# Antibody Fv design against a Roseateles plasmid stabilization protein

Target, plasmid stabilization protein from Roseateles: MRVHLLPEAEQDLIAIHEYIARHDRRRALAFVLSLRDKIEALSHMPDAHPFIGRGDVRRRLHGRYVILFRLDLARSRVTVQRVLHSAQDLEKLELL

Starting Fv, numbered sequentially along each chain: VH: EVQLLESGGGLVQPGGSLRLSCAASGFDFEPYTMGWVRQAPGKGLEWVSSITGIIIQTYYADSVKGRFTISRDNSKNTLYLQMNSLRAEDTAVYYCAKPWAFKGSFFFDYWGQGTLVTVSS VL: DIQMTQSPSSLSASVGDRVTITCRASQYIRSSLNWYQQKPGKAPKLLIYSASSLQSGVPSRFSGSGSGTDFTLTISSLQPEDFATYYCQQTRTYPWTFGQGTKVEIK

Predicted complex (target, then binder):
């Protein structure tokens, strides 16, 4: 399956990099590259990840962050909605 | 300091090809979306193409789809635009630009000096 | 695609004048609207992002307002260095689109 990021998820990844880079630029890059690896790995067995209880949105954890995504089986696509700090209130999010 | 330096512009005949380069320095290149914006002589700005950094995704204006290919080489901190099947209406100054993301929006906070592409018989 | 329409296409003004430029989106873009200044022979310079946020280093006489589809750039007291062309841009959705520009000239 192909992995696709919504613009909001791209913005989330950039914001995560910048947050960490304020203190440690090497760690910031290494961390977002590890997030990339987790996101790309969703191309394999994406339906193994649990739903969050909001429609068909699923989650994958990485450190203190959660990757929120949907499956579009008709298009063989995994669509990453957001990448958020795990303390975020998921009920307030606008998901597509 | 963020710096973007375009090169590869010049005179080319219709149907020809050019490859533009943009050398980036002063920031961690790999995580950022990068873009090309062009301006025909005496005309307004036109977004041409963007490429995302962390998960590679490419976007194109309809006017260039199928003819232009954006790419990047993170080991060289360089953005590219391969322009094929050039037409007279592609004549423009081509700017490399670095978008920044904040509050659900992108905006171009850094621009290169531009490189002129002239497509003429 | 979202079309961006600027008004006016050009204007003449004197130093000290209040200048207002408008930008209308053909579809809802929330606040994903930026303003750029461009002088002849130079690359554009960001003034305002996210409709109303002033970019660092930009004088406070520049302000932006609006949301949804109707946006305004205001220069409260025009200075000699403000004679330039101004562009709005939406970045809500691809393709990212610019307005046609507004040229501000000395009267």
């Amino acid at each position: 399956m192909r992995v696709h990021l919504l613009p909001e998820a791209e913005q989330d990844l950039i914001a995560i990099h910048e947050y960490i880079a304020r203190h440690d630029r090497r760690r910031a890059l290494a961390f977002v590259l590890s997030l990339r690896d987790k996101i790309e790995a969703l191309s394999h067995m994406p339906d193994a990840h649990p739903f969050i209880g909001r429609g068909d949105v699923r989650r994958r954890l990485h450190g203190r962050y959660v990757i929120l995504f949907r499956l579009d089986l008709a298009r063989s696509r995994v669509t990453v909605q957001r990448v958020l700090h795990s303390a975020q209130d998921l009920e307030k999010l606008e998901l597509l | 300091e963020v710096q973007l330096l375009e090169s590869g512009g010049g005179l080319v005949q219709p149907g020809g090809s050019l490859r533009l380069s943009c050398a980036a320095s002063g920031f961690d290149f790999e995580p950022y979306t990068m873009g090309w914006v062009r301006q025909a002589p005496g005309k307004g700005l036109e977004w041409v193409s963007s490429i995302t950094g962390i998960i590679i995704q490419t976007y194109y204006a309809d006017s260039v789809k199928g003819r232009f290919t954006i790419s990047r080489d993170n080991s060289k901190n360089t953005l590219y635009l391969q322009m094929n099947s050039l037409r007279a209406e592609d004549t423009a100054v081509y700017y490399c630009a670095k978008p920044w993301a904040f509050k659900g929006s992108f905006f171009f906070d850094y621009w290169g000096q531009g490189t002129l592409v002239t497509v003429s018989s | 695609d979202i079309q961006m329409t600027q008004s006016p296409s050009s204007l003449s003004a004197s130093v000290g004048d209040r200048v207002t430029i408008t930008c209308r989106a053909s579809q809802y873009i929330r606040s994903s609207l930026n303003w750029y200044q461009q002088k002849p022979g130079k690359a554009p310079k960001l003034l305002i992002y996210s409709a109303s946020s002033l970019q660092s280093g930009v004088p406070s006489r520049f302000s932006g307002s609006g949301s949804g589809t109707d946006f305004t750039l205001t220069i409260s007291s025009l200075q000699p260095e403000d004679f330039a062309t101004y562009y709005c841009q939406q970045t809500r959705t691809y393709p990212w689109t610019f307005g046609q520009g507004t040229k501000v000239e000395i009267k």

Nothing here rests on binding measurements; every structure and outcome is a prediction.

## Round 1: heavy-chain P31V and Q57N

Compared with the starting design, the binder carrying P31V and Q57N shows a loss of predicted affinity. Heavy-chain Gln57 packs against target His4 and Leu5, hydrogen bonding to His4 and the Leu5 backbone, while the shorter Asn holds no lasting contact. The pose also shifts: heavy-chain Pro31 rests on target His17, but Val meets Ala21 and Arg25. Either change could be responsible, and neither is kept.

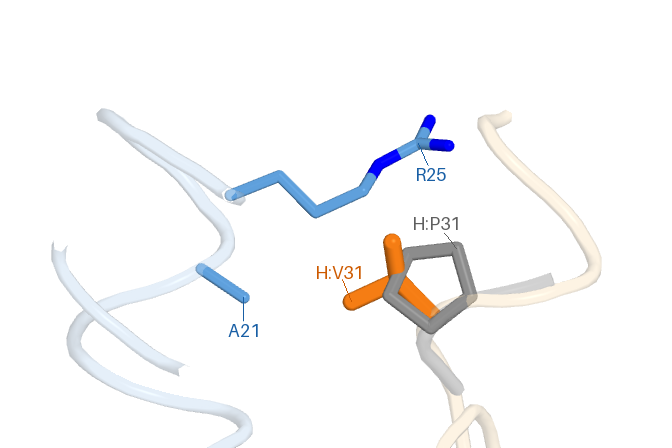
Heavy-chain P31V, with the old binder laid onto the new pose, the old side chain in gray, the new in orange, and target Ala21 and Arg25 in blue. Here and below, any dashes link polar atoms that lie close in one sampled model; the text goes by what most predictions agree on, which may be fewer bonds.

## Round 2: heavy-chain D28Y and I54W

The predicted effect of D28Y with I54W on binding is strongly unfavorable, and both are dropped. Heavy-chain Asp28 forms a salt bridge with target Arg25, and heavy-chain Ile54 sits against target Leu13, Val32 and Arg36. The variant cannot be placed reliably, so lost charge pairing and crowding by Trp are only possible explanations.

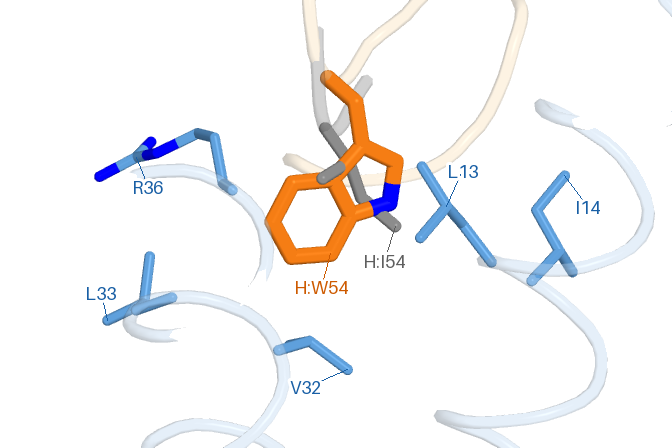
Heavy-chain I54W with target Leu13, Ile14, Val32, Leu33 and Arg36.

## Round 3: heavy-chain W100Y and F106R

Modeling suggests that, with W100Y and F106R, the binder roughly retains its affinity. Heavy-chain Trp100 leans on target Glu18, which Tyr only grazes. Heavy-chain Phe106 covers target Glu10, Gln11 and Ile14, whereas Arg lies against Pro7 and Gln11. A new hydrogen bond from heavy-chain Asp28 to target His17 may offset the lost packing. The running best stands.

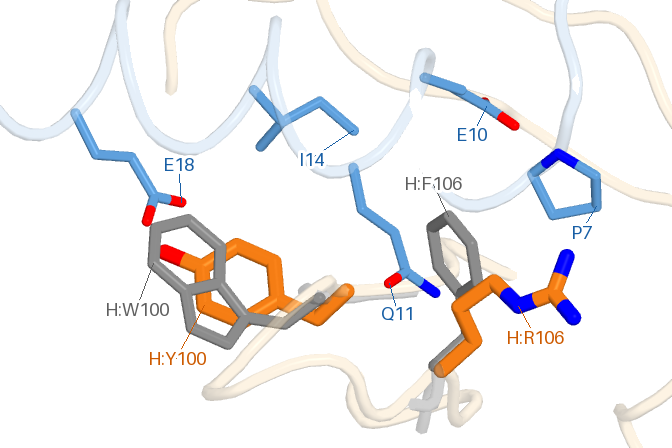
Heavy-chain F106R and W100Y with target Pro7, Glu10, Gln11, Ile14 and Glu18.

## Round 4: heavy-chain S105E

Calculations indicate that S105E is about neutral toward complex formation. Ser and Glu alike only brush target Gln11, so the added charge appears to find no partner. The change is not kept.

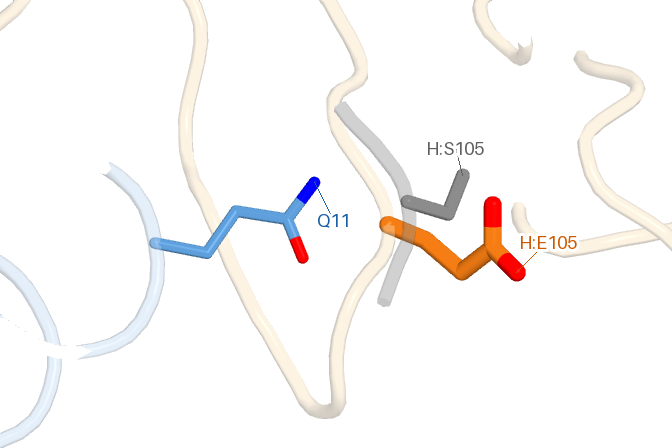
Heavy-chain S105E with target Gln11.

## Round 5: heavy-chain Y59F and G104R

With Y59F and G104R, predicted binding essentially stays put. Heavy-chain Tyr59 skims target His4 and Leu5, and Phe loses that faint contact. Heavy-chain Arg104 preserves the hydrogen bond from the Gly backbone to target Gln11 and adds a salt bridge to target Glu94. The pair brings no net gain, perhaps because pairing charges also costs them hydration, and is set aside.

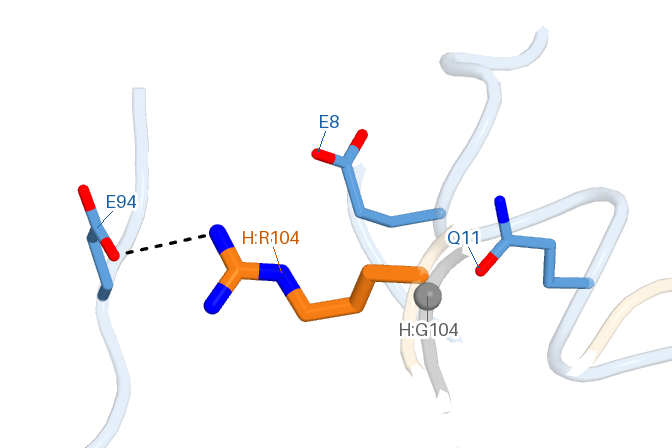
Heavy-chain G104R with target Glu8, Gln11 and Glu94.

## Round 6: heavy-chain I55D

Following I55D, predicted binding is greatly reduced. Heavy-chain Ile55 nestles among target Leu5, Arg36, Ile39 and Glu40. The variant yields no trustworthy pose, but Asp likely removes hydrophobic packing and puts a negative charge beside nonpolar side chains and target Glu40. Ile stays.

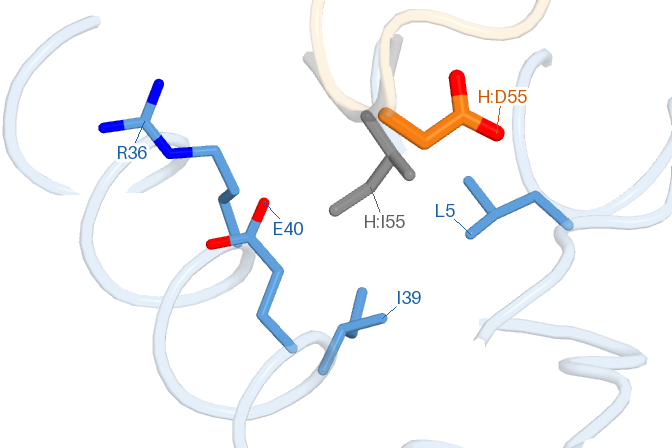
Heavy-chain I55D, laid onto the earlier design's pose, with target Leu5, Arg36, Ile39 and Glu40.

## Round 7: heavy-chain D28S and Y59N

Compared with the running best, the binder carrying D28S and Y59N shows little difference in predicted affinity. Heavy-chain Ser28 gives up the salt bridge to target Arg25 and only grazes Arg25 and Leu29. Heavy-chain Asn59 loses the marginal contact with target His4 and Leu5. Neither change is kept, but the salt bridge looks dispensable, which points toward the added aromatic bulk as the trouble in round 2.

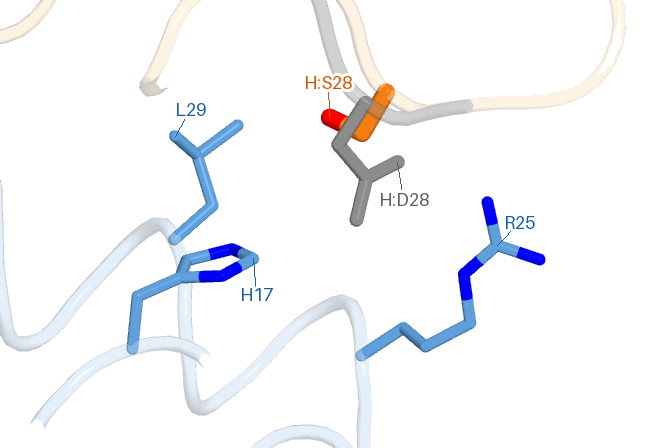
Heavy-chain D28S with target His17, Arg25 and Leu29.

## Round 8: heavy-chain P99L and light-chain R92N

The computed effect of P99L with R92N on binding is essentially null. Neither position holds a lasting target contact before or after. Heavy-chain Phe106 loses its packing against target Ile14 at no evident net cost. The running best is unchanged.

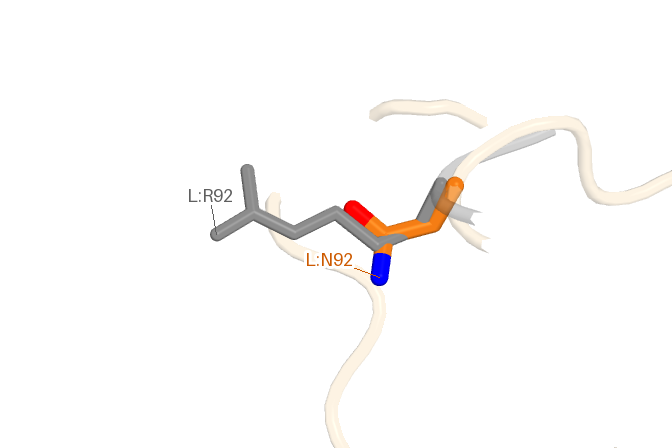
Light-chain R92N, with no target residue near enough to draw.

## Round 9: heavy-chain F106H

Modeling suggests that, upon F106H, the binder keeps about the same affinity. His still lies against target Gln11 but trades packing on target Glu10 and Ile14 for a hydrogen bond to Glu10. As with Arg in round 3, a polar side chain seems acceptable on this largely polar patch. Phe remains in the running best.

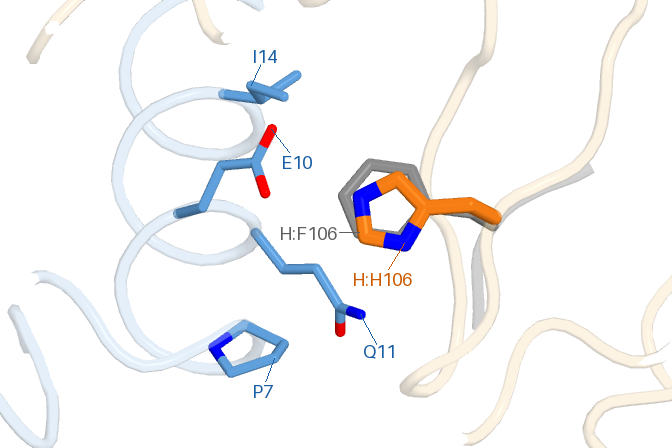
Heavy-chain F106H with target Pro7, Glu10, Gln11 and Ile14.

## Round 10: heavy-chain P31A and G104N

Calculations indicate that P31A with G104N disfavors complex formation, and the pair is dropped. In an altered pose, heavy-chain Ala31 meets target Arg25 instead of His17. Heavy-chain Asn104 hydrogen bonds to target Asp12 and the Val83 backbone, replacing the bond to target Gln11. Both replacements of heavy-chain Pro31 coincide with a new pose, so its rigid ring may hold the loop in shape, though neither round isolates it.

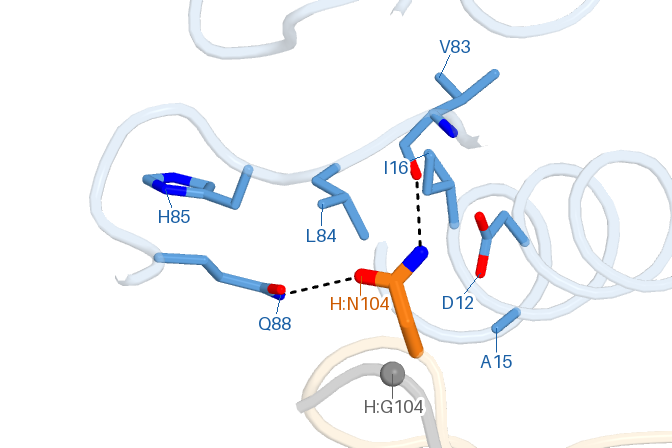
Heavy-chain G104N, with the old binder laid onto the new pose, among target residues including Asp12 and Val83.

## Round 11: heavy-chain I54P and Y59E

With I54P and Y59E, predicted binding goes down. Heavy-chain Pro54 still meets target Val32 and Arg36 but no longer reaches Leu13, and heavy-chain Glu59 only brushes target His4. Target Glu10 loses its hydrogen bond to heavy-chain Thr33 and gains one to light-chain Tyr94. Since other replacements of heavy-chain Tyr59 appear tolerated, poor filling by Pro is the likelier cause, although the new charge may contribute. Neither change is kept.

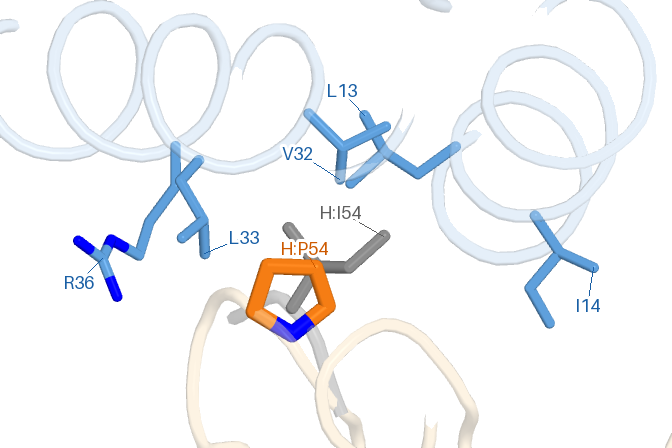
Heavy-chain I54P with target Leu13, Ile14, Val32, Leu33 and Arg36.

## Round 12: heavy-chain I54L

Following I54L, predicted binding is enhanced, and this variant becomes the running best. Leu contacts the same target residues as Ile: Leu13, Val32 and Arg36. The new contacts lie in the neighboring loop, where heavy-chain Asp28 and Tyr32 hydrogen bond to target His17 and heavy-chain Pro31 packs against target Val32. Moving the side-chain branch away from the backbone, with size and hydrophobicity preserved, may let both loops seat more snugly.

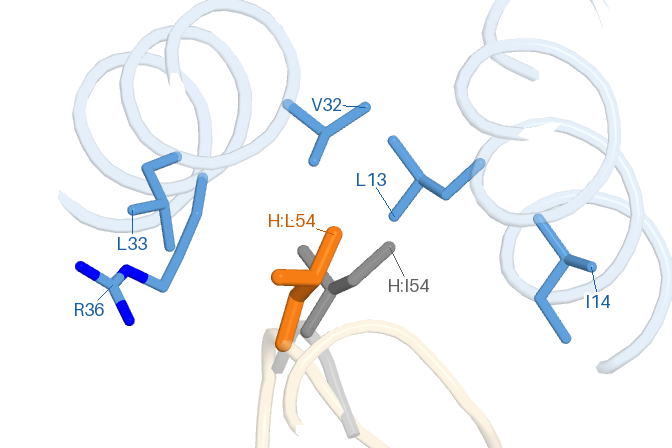
Heavy-chain I54L with target Leu13, Ile14, Val32, Leu33 and Arg36.

## Round 13: heavy-chain Q57N and S105T

Compared with the running best, now carrying I54L, the binder with Q57N and S105T shows a loss of predicted affinity. Heavy-chain Asn57 loses the hydrogen bond to the target Leu5 backbone and only skims target Arg2, His4 and Leu5. Heavy-chain Thr105 grazes target Gln11 just as Ser does, so suspicion falls on Q57N. Both are dropped.

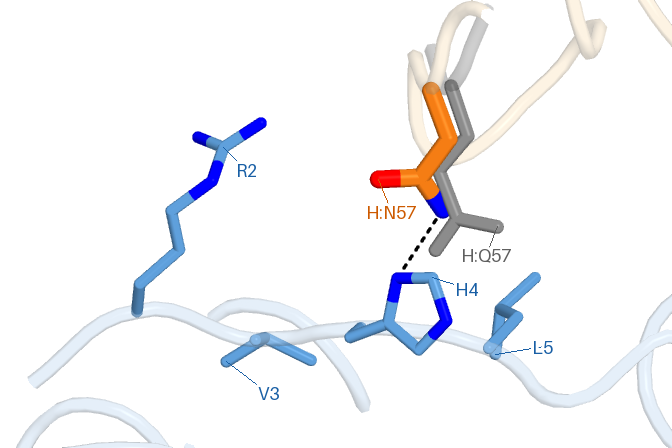
Heavy-chain Q57N with target Arg2, Val3, His4 and Leu5.

## Round 14: heavy-chain Q57N

The predicted effect of Q57N alone on binding is unfavorable. Packing against target His4 and Leu5 and the bond to the Leu5 backbone give way to faint contact with Val3, His4 and Leu5. Asn offers the same amide on a side chain one methylene shorter, so reach to this target strand seems to matter. Gln stays, and its loss plausibly contributes to rounds 1 and 13.

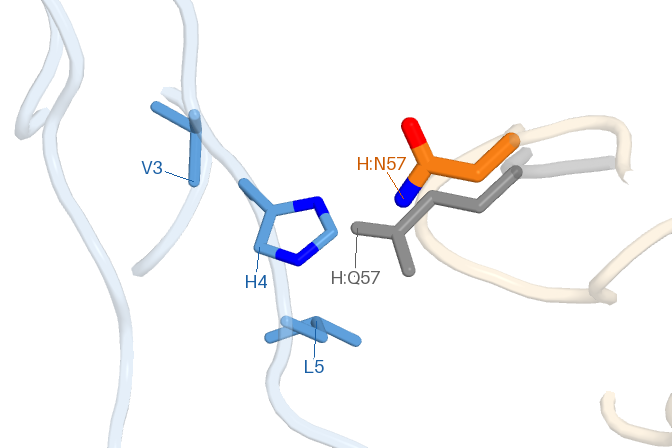
Heavy-chain Q57N with target Val3, His4 and Leu5.

## Round 15: heavy-chain E30I and W100N

Modeling suggests that, upon E30I and W100N, the binder gains affinity, and both join I54L in the running best. Heavy-chain Ile30 gives up the salt bridge to target Arg36 and only brushes Leu33 and Arg36, while heavy-chain Asp28 gains packing against target Leu29. Heavy-chain Asn100 stays against target Glu18, where a small amide may suit the carboxylate better than a large aromatic ring. The credit cannot be divided between the changes.

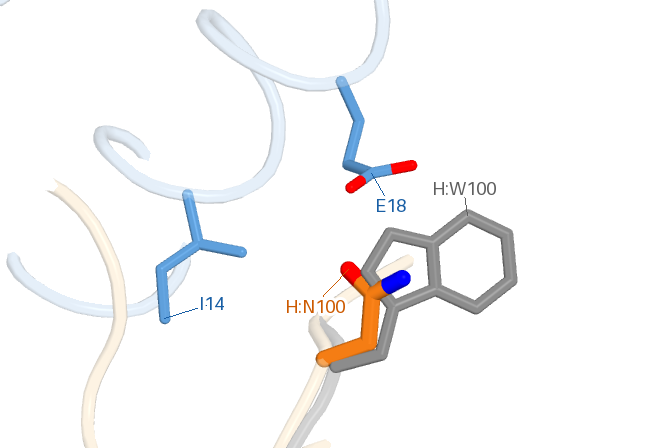
Heavy-chain W100N with target Ile14 and Glu18.

## Round 16: heavy-chain P99V and light-chain S32A

Calculations indicate that P99V with S32A favors complex formation, and both are kept. Heavy-chain Val99 just reaches target Ile14, where Pro has no lasting contact. Light-chain position 32 holds no steady contact either way, and the backbone of heavy-chain Ser105 loses a hydrogen bond to target Gln11. These contacts do not explain the gain.

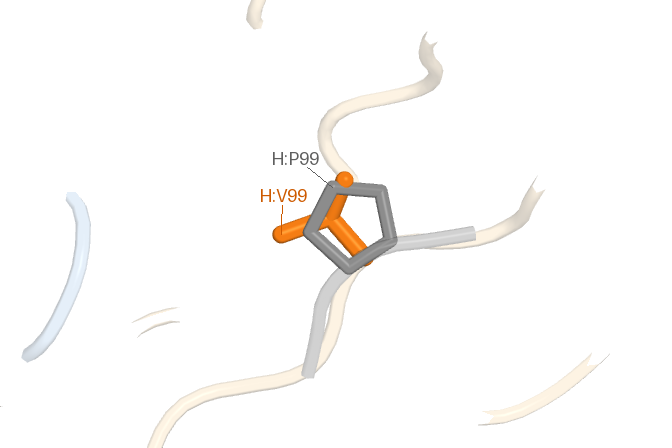
Heavy-chain P99V, with no target residue near enough to draw.

## Final design

The overall best carries heavy-chain E30I, I54L, P99V and W100N, plus light-chain S32A. It is predicted to bind far better than the start, with a confidently modeled interface.

Final sequence: VH: EVQLLESGGGLVQPGGSLRLSCAASGFDFIPYTMGWVRQAPGKGLEWVSSITGLIIQTYYADSVKGRFTISRDNSKNTLYLQMNSLRAEDTAVYYCAKVNAFKGSFFFDYWGQGTLVTVSS VL: DIQMTQSPSSLSASVGDRVTITCRASQYIRSALNWYQQKPGKAPKLLIYSASSLQSGVPSRFSGSGSGTDFTLTISSLQPEDFATYYCQQTRTYPWTFGQGTKVEIK

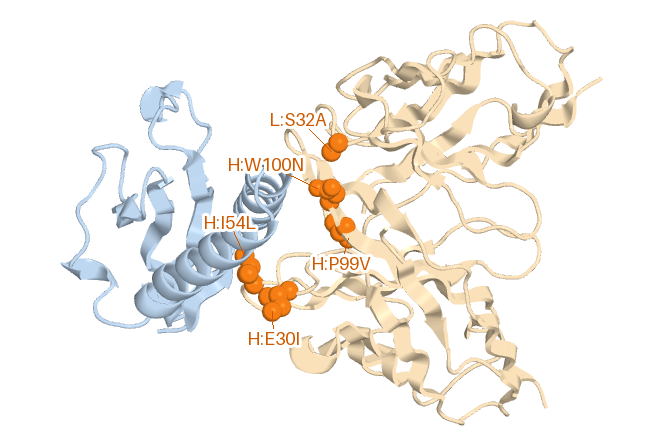
The final complex, with the target in pale blue, the binder in pale orange and side chains that differ from the start as orange spheres.

## What this target wants from a binder

The predictions favor an interface carried by the heavy chain, with medium-sized aliphatic side chains against the target helices. Heavy-chain Leu54 suits target Leu13, Val32 and Arg36, and heavy-chain Ile55 suits target Leu5, Arg36, Ile39 and Glu40. Beside them, heavy-chain Gln57 supplies an amide long enough to reach the target Leu5 backbone, while heavy-chain Pro31 rests on target His17, Leu29 and Val32.

Polar partners complete the favored model. Target Glu18 pairs with heavy-chain Tyr32, Lys98 and Asn100, target His17 with heavy-chain Asp28 and Tyr32, and target Glu10 with heavy-chain Thr33. Heavy-chain positions 59, 105 and 106 appear more permissive, and gaining or losing a salt bridge is a poor guide to predicted affinity.

The clearest heavy-chain choices to avoid are Asp at 55 and Asn at 57. The predictions also argue against Trp or Pro at 54 and against replacing Pro31, although that evidence comes only from paired changes.